User: How can a small helical binder cover a surface that mixes hydrophobic side chains, exposed backbone and scattered charges? The target is a toxin from Glaesserella parasuis, and the binder has 72 residues.

Target sequence: IISLRSLNTGEPVSNRSYARNDPREVQWRLVDAIVKNRRFVQFKVVDKEERCLVGDGGTLPCGQTDTLFRLVPTDTGAFILTEPNTGKCLTSENYGSYGFQNCLRTSSAEPSNIPSKHLWIIAPPFGPSRLL

Starting binder: MLSPEEIERLRETRRRLREAKERILELIENDPEALRRFVELIERRLASMPEPRSDLEQREIFVRIWEEFVRQ

Co-folded model of the target and the binder:
């Protein structure tokens, strides 16, 4: 069990499958997936094995190809997560939203310099938000 | 905010992460079970850890996990 956070905002990805005070709302199981001899990862909702994260928001059944990500490590310890068929980068937006966008580089002189909005931290599981 | 010692530790962890990253990518490309082993190690190590209290602590966790994977 892990959490997934945007390096840019620090916000954890929510699966919206649990009440706000349930820690499982921001927890995932990181698993590998092999499809046609290609290797991907998925983020499964804890205790709901058929639900997986999609890059355009929310979850779908884990058998759907939209739940597959290519995991790309970086020298910051964070990861790039790409859409298998397009190579687009999972990208954080304002207010905890996210989606796939063309992968950007922050400097033409440094080819490995990826902007923080494309970077994701796989971190220890968080407890529930204390909500009012 | 960061001491000279903390700055040097950040630079060293970044260097170790870069070296480990290159070997991880090579392993995943050439070993059909490497991604599964990497994912399993990440899950196992992080599940029992408290939330890191600083960026330096977070990077040191990543360095340890990634170097452990490479040594397997």
């Amino acid at each position: 069990i892990i959490s997934l956070r945007s390096l840019n905002t620090g916000e954890p990805v929510s699966n919206r499958s649990y009440a706000r005070n349930d820690p499982r709302e921001v927890q995932w199981r990181l698993v590998d997936a092999i499809v046609k001899n290609r290797r991907f990862v998925q983020f499964k909702v804890v205790d709901k094995e058929e639900r997986c994260l999609v890059g355009d928001g929310g979850t779908l059944p884990c058998g759907q190809t939209d739940t597959l990500f290519r995991l790309v490590p970086t020298d910051t310890g964070a990861f790039i997560l790409t859409e298998p068929n397009t190579g687009k980068c999972l990208t954080s937006e304002n207010y905890g939203s996210y989606g796939f966008q063309n992968c950007l580089r922050t400097s033409s002189a440094e080819p490995s310099n990826i902007p923080s909005k494309h970077l994701w931290i796989i971190a220890p599981p968080f407890g529930p938000s204390r909500l009012l | 905010m960061l001491s000279p010692e903390e700055i040097e530790r950040l630079r060293e962890t970044r260097r170790r992460l870069r070296e480990a990253k290159e070997r991880i990518l090579e392993l995943i490309e050439n070993d059909p079970e490497a991604l599964r082993r990497f994912v399993e190690l990440i899950e196992r190590r992080l599940a029992s850890m408290p939330e890191p209290r600083s960026d330096l602590e977070q990077r040191e966790i990543f360095v340890r996990i990634w170097e452990e994977f490479v040594r397997q």

Advisor: It needs to bury nonpolar surface while giving polar groups partners to replace water. Binder helix 1 lies along target P73 to G77, helix 2 crosses the strands carrying target L30 and V41, and helix 3 meets target F79 and I121. All structures and outcomes here are computed, with none measured experimentally. Each candidate is compared with the parent sequence, the best design so far.

User: What happens with R14->K in helix 1 and E43->K in helix 2?

Advisor: Predicted binding is greatly reduced. Binder K14 loses target D75, while K43 keeps the hydrogen bond to the target's L30 backbone but loses the one to I1. Reversing the charge may suit this spot near target R29 poorly.

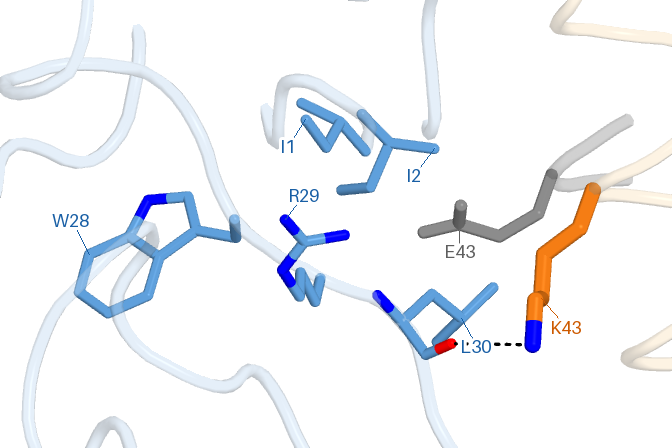
E43->K near target I1, R29 and L30, with the old side chain gray, the new one orange and target residues blue. These views use one predicted model apiece and draw its polar contacts as dashes; some don't hold up in repeat predictions, and the text doesn't count them.

User: And R18->N in helix 1 with R59->H in helix 3?

Advisor: The pair is expected to reduce affinity. Neutral asparagine still touches target D75 but cannot keep arginine's salt bridge, a plausible cost. Binder position 59 only grazes target T76 either way.

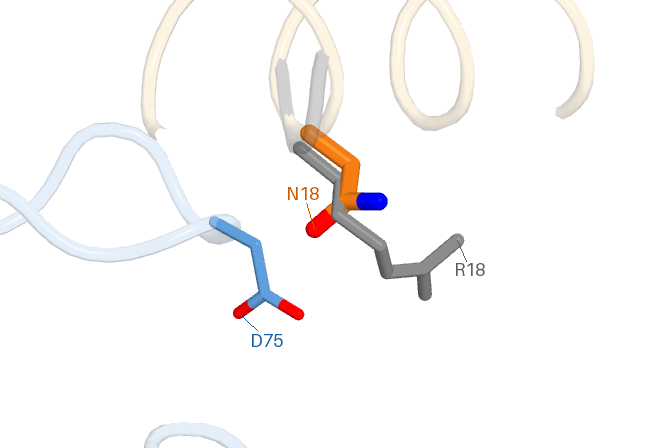
R18->N beside target D75.

User: What about I42->L in helix 2, E51->D in the following loop and F62->Y in helix 3?

Advisor: Predicted binding is essentially unchanged, so the parent sequence stays. Leucine adds target F79 and tyrosine hydrogen-bonds to the target's I122 backbone, but the shorter aspartate leaves target F126. These effects may cancel.

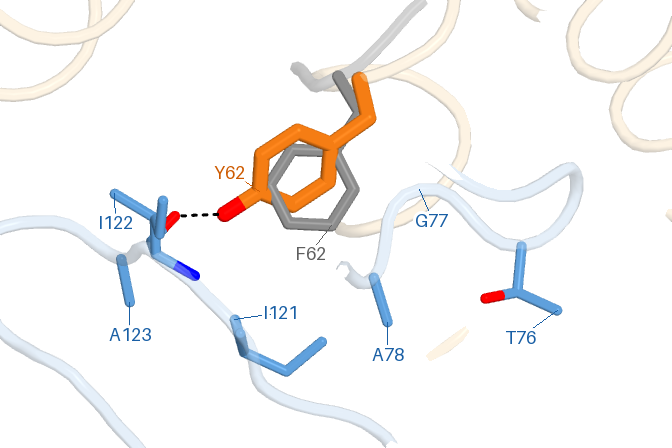
F62->Y near target G77, I121 and I122.

User: Suppose R14->K comes with R18->H?

Advisor: Expected affinity is about the same, and neither is kept. Lysine again loses target D75, but histidine hydrogen-bonds to it, perhaps compensating for the missing salt bridge. Since R14->K is tolerated here, E43->K is the likelier cause of the earlier large loss.

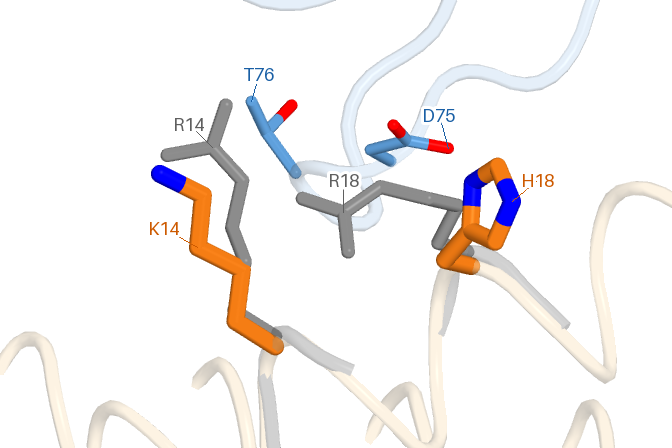
R18->H and R14->K beside target D75 and T76.

User: How about A47->S in helix 2, with Q58->M and W66->F in helix 3?

Advisor: This is a predicted gain, and all three enter the parent sequence. Serine's hydroxyl bonds to the target's I1 backbone, and methionine extends nonpolar contact from target I121 to A123 and P124. Phenylalanine keeps target P73 and F79 while covering less than tryptophan. No single change can be credited.

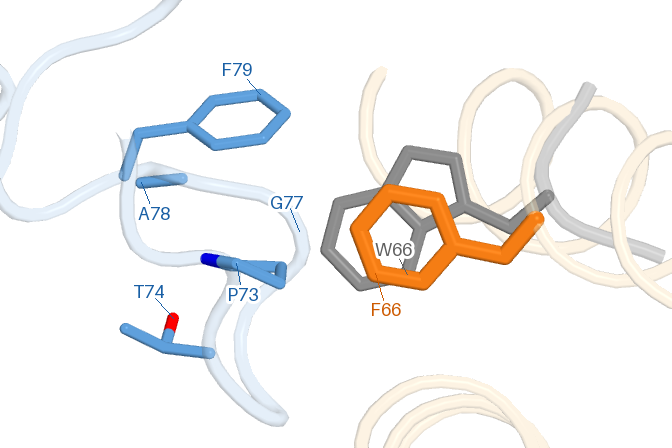
W66->F near target P73, G77 and F79.

User: What do R18->K and, in helix 2, L35->D do?

Advisor: They bring a large predicted loss. Binder L35 rests against target D32, R39, F40 and V41. Aspartate gives up most of that packing and puts negative charge near target D32, probably causing repulsion. Lysine also lacks the salt bridge to target D75.

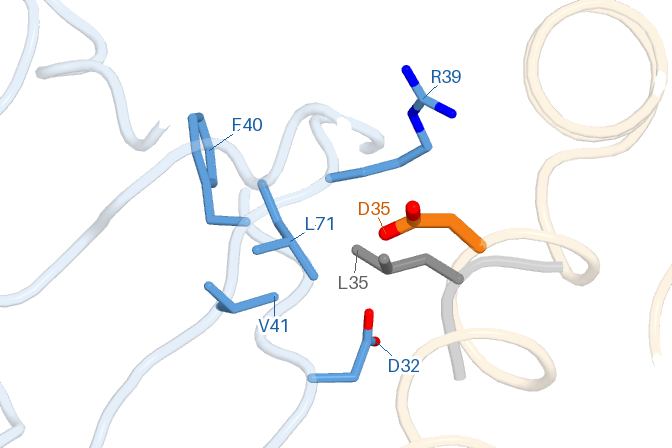
L35->D among target D32, R39, F40 and V41.

User: And L25->F in helix 1 with E43->G?

Advisor: Predicted binding is reduced. Phenylalanine adds target R70 and V72, but glycine removes the side chain that bonds to the target backbone at I1 and L30. Its flexibility may also weaken the helix.

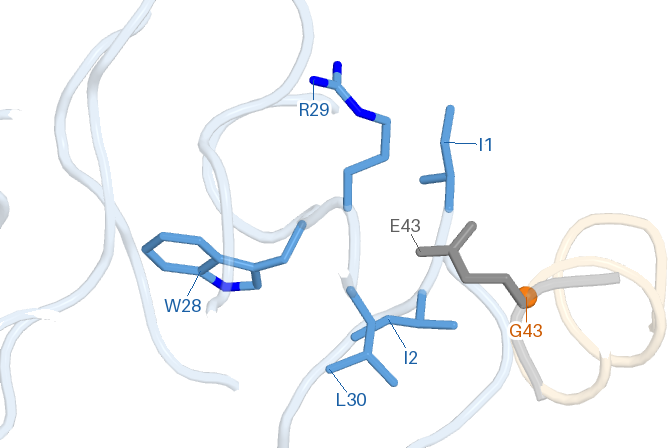
E43->G near target I1, R29 and L30.

User: What about V39->Y alone, in helix 2?

Advisor: There is no clear shift in predicted affinity, and valine stays. Tyrosine reaches target V41 and hydrogen-bonds to target D32, but binder R36 loses target D32 and binder I42 loses target L30. The ring seems to trade one set of contacts for another.

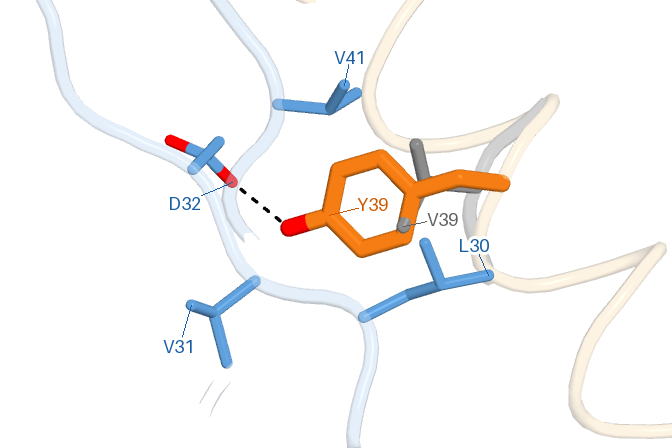
V39->Y beside target L30, V31, D32 and V41.

User: And D55->L in helix 3?

Advisor: It is expected to enhance affinity and joins the parent sequence. Aspartate has no stable partner, whereas leucine settles against target L7, probably burying more hydrophobic surface. Nearby, binder P52 gains target F126, and binder R59 bonds to the target's T76 backbone.

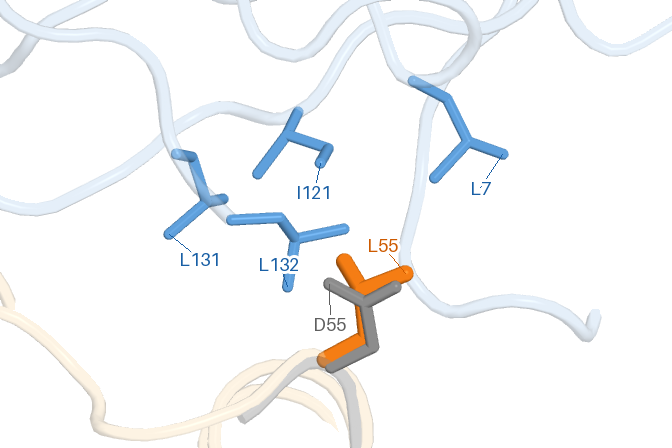
D55->L near target L7, I121 and L131.

User: What follows from K21->A in helix 1, L35->N and F62->L?

Advisor: The result is a predicted loss. Alanine retains target P73 and T74. Asparagine bonds to the target's F40 backbone but packs only against R39 there, suggesting that a polar contact poorly replaces leucine's coverage. Binder L62 keeps target G77 while losing F79 and I122, so the blame is uncertain.

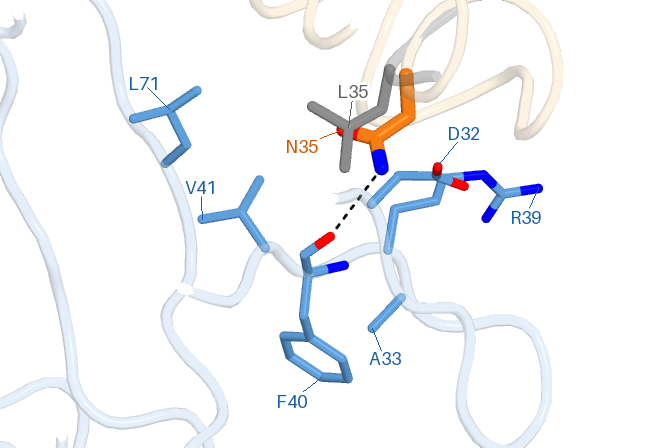
L35->N among target D32, R39, F40 and V41.

User: What if F62->L comes with the loop change M49->A?

Advisor: Predicted binding is improved, and both are carried forward. Alanine still touches target P124 and leucine again touches only target G77, so local contacts do not explain the gain. Smaller side chains may let the binder seat differently: its R14 gains a bond to the target's D75 backbone, and its I24 meets target P73.

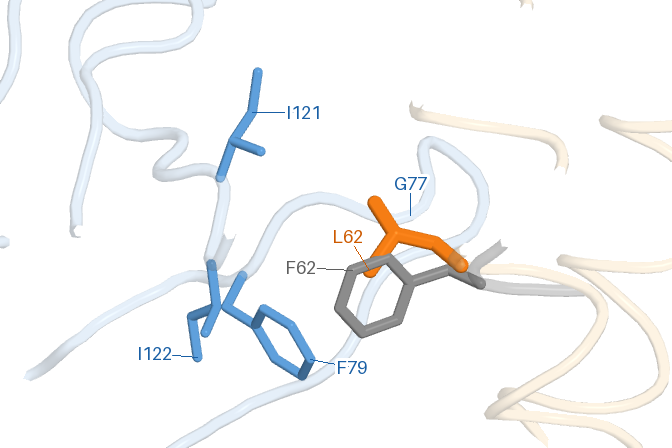
F62->L near target G77, F79 and I122.

User: How do R14->A and L17->V in helix 1 fare with L62->F?

Advisor: They are expected to reduce affinity sharply. Alanine loses the salt bridge and hydrogen bond to target D75, and valine no longer reaches target T76 or G77. Phenylalanine regains target F79 and I122, but the thinner helix 1 contact may matter more.

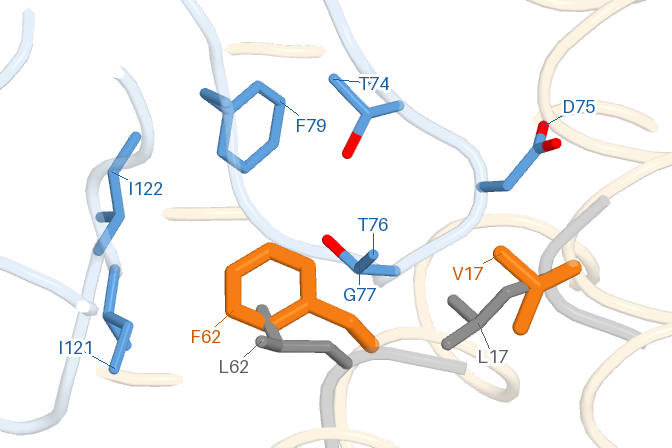
L17->V and L62->F near target D75, G77, F79 and I122.

User: And I24->V and L25->V in helix 1, plus L55->A?

Advisor: This candidate shows a predicted loss. Both valines keep target P73, but alanine falls short of target L7, consistent with leucine's earlier benefit. Binder R14 also loses its hold on target D75 and T76.

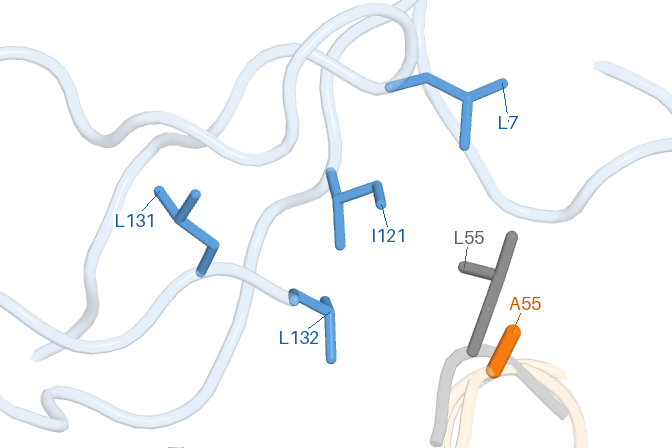
L55->A near target L7, I121 and L131.

User: What about L17->Y with A49->I?

Advisor: Predicted binding is much reduced. Both positions keep their target partners, but binder R14 loses its salt bridge to target D75, and binder I24 leaves target P73. The added bulk may disturb neighboring contacts.

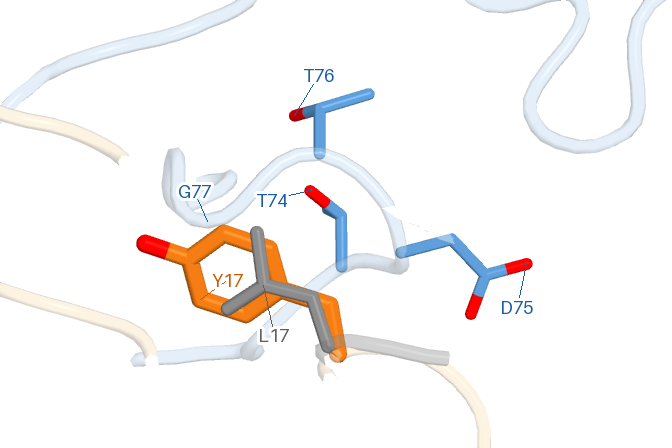
L17->Y beside target D75, T76 and G77.

User: What happens with E43->M, S47->P and R59->G?

Advisor: A large loss is predicted. Hydrogen bonds to the target backbone at I1, L30 and T76 disappear, and the binder shifts, bringing methionine and proline against target P124. None of the new residues has a side chain suited to those bonds, and proline and glycine may also destabilize their helices.

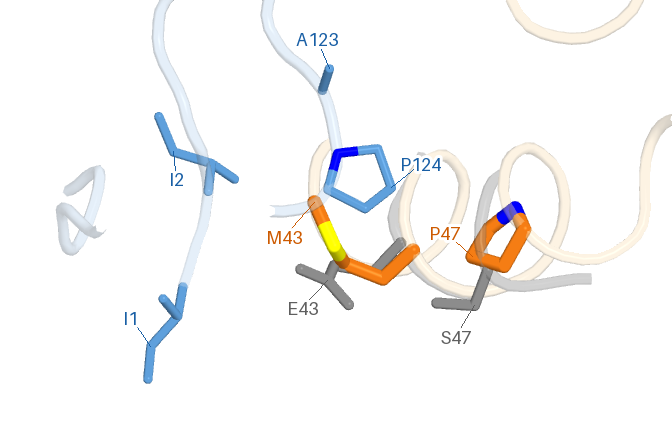
E43->M and S47->P near target I1, I2 and P124, with the old binder laid onto the new pose.

User: And A49->L with S54->T, both in the loop?

Advisor: Together they are expected to reduce affinity greatly. Leucine keeps target P124, and threonine only brushes target L131 and L132. Binder L55 gains a backbone bond to target L132, while binder E33 loses its salt bridge to target R39. These contacts hardly explain so large an effect, though crowding at binder position 49 is possible.

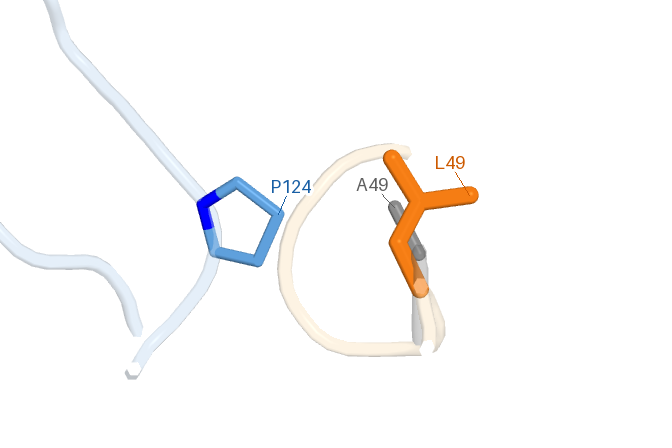
A49->L beside target P124.

User: Which design is best overall, and what does this target want?

Advisor: The best carries A47->S, M49->A, D55->L, Q58->M, F62->L and W66->F. Its predicted binding is far better than the starting binder's, and its interface is modelled with confidence.

Final binder: MLSPEEIERLRETRRRLREAKERILELIENDPEALRRFVELIERRLSSAPEPRSLLEMREILVRIFEEFVRQ

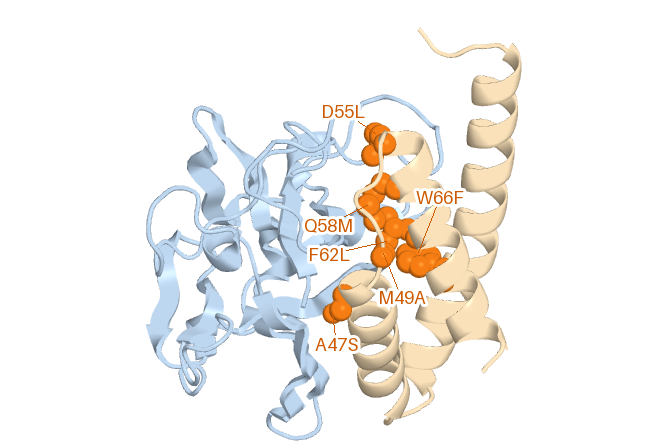
The final complex, with the target pale blue, the binder pale orange and side chains that differ from the start as orange spheres.

The predictions favor broad nonpolar coverage: binder L35 on target F40 and V41, binder L17 on target T76 and G77, binder F38 and F66 on target F79, and binder L46 and M58 around target A123 and P124. Binder L55, against target L7, is the only gain traced to a single change.

They also favor polar anchors, with binder R14 and R18 pairing with target D75, and binder E43, S47 and R59 bonding to exposed target backbone. Alanine at binder position 49 and leucine at 62 are favored together.

The changes to avoid, judging from candidates that combine several, are polar residues at binder position 35, replacing glutamate at 43, bulk at 49, valine or tyrosine at 17, and helix breakers at the interface. Extra contacts alone do not ensure a predicted gain, especially when neighboring residues lose theirs.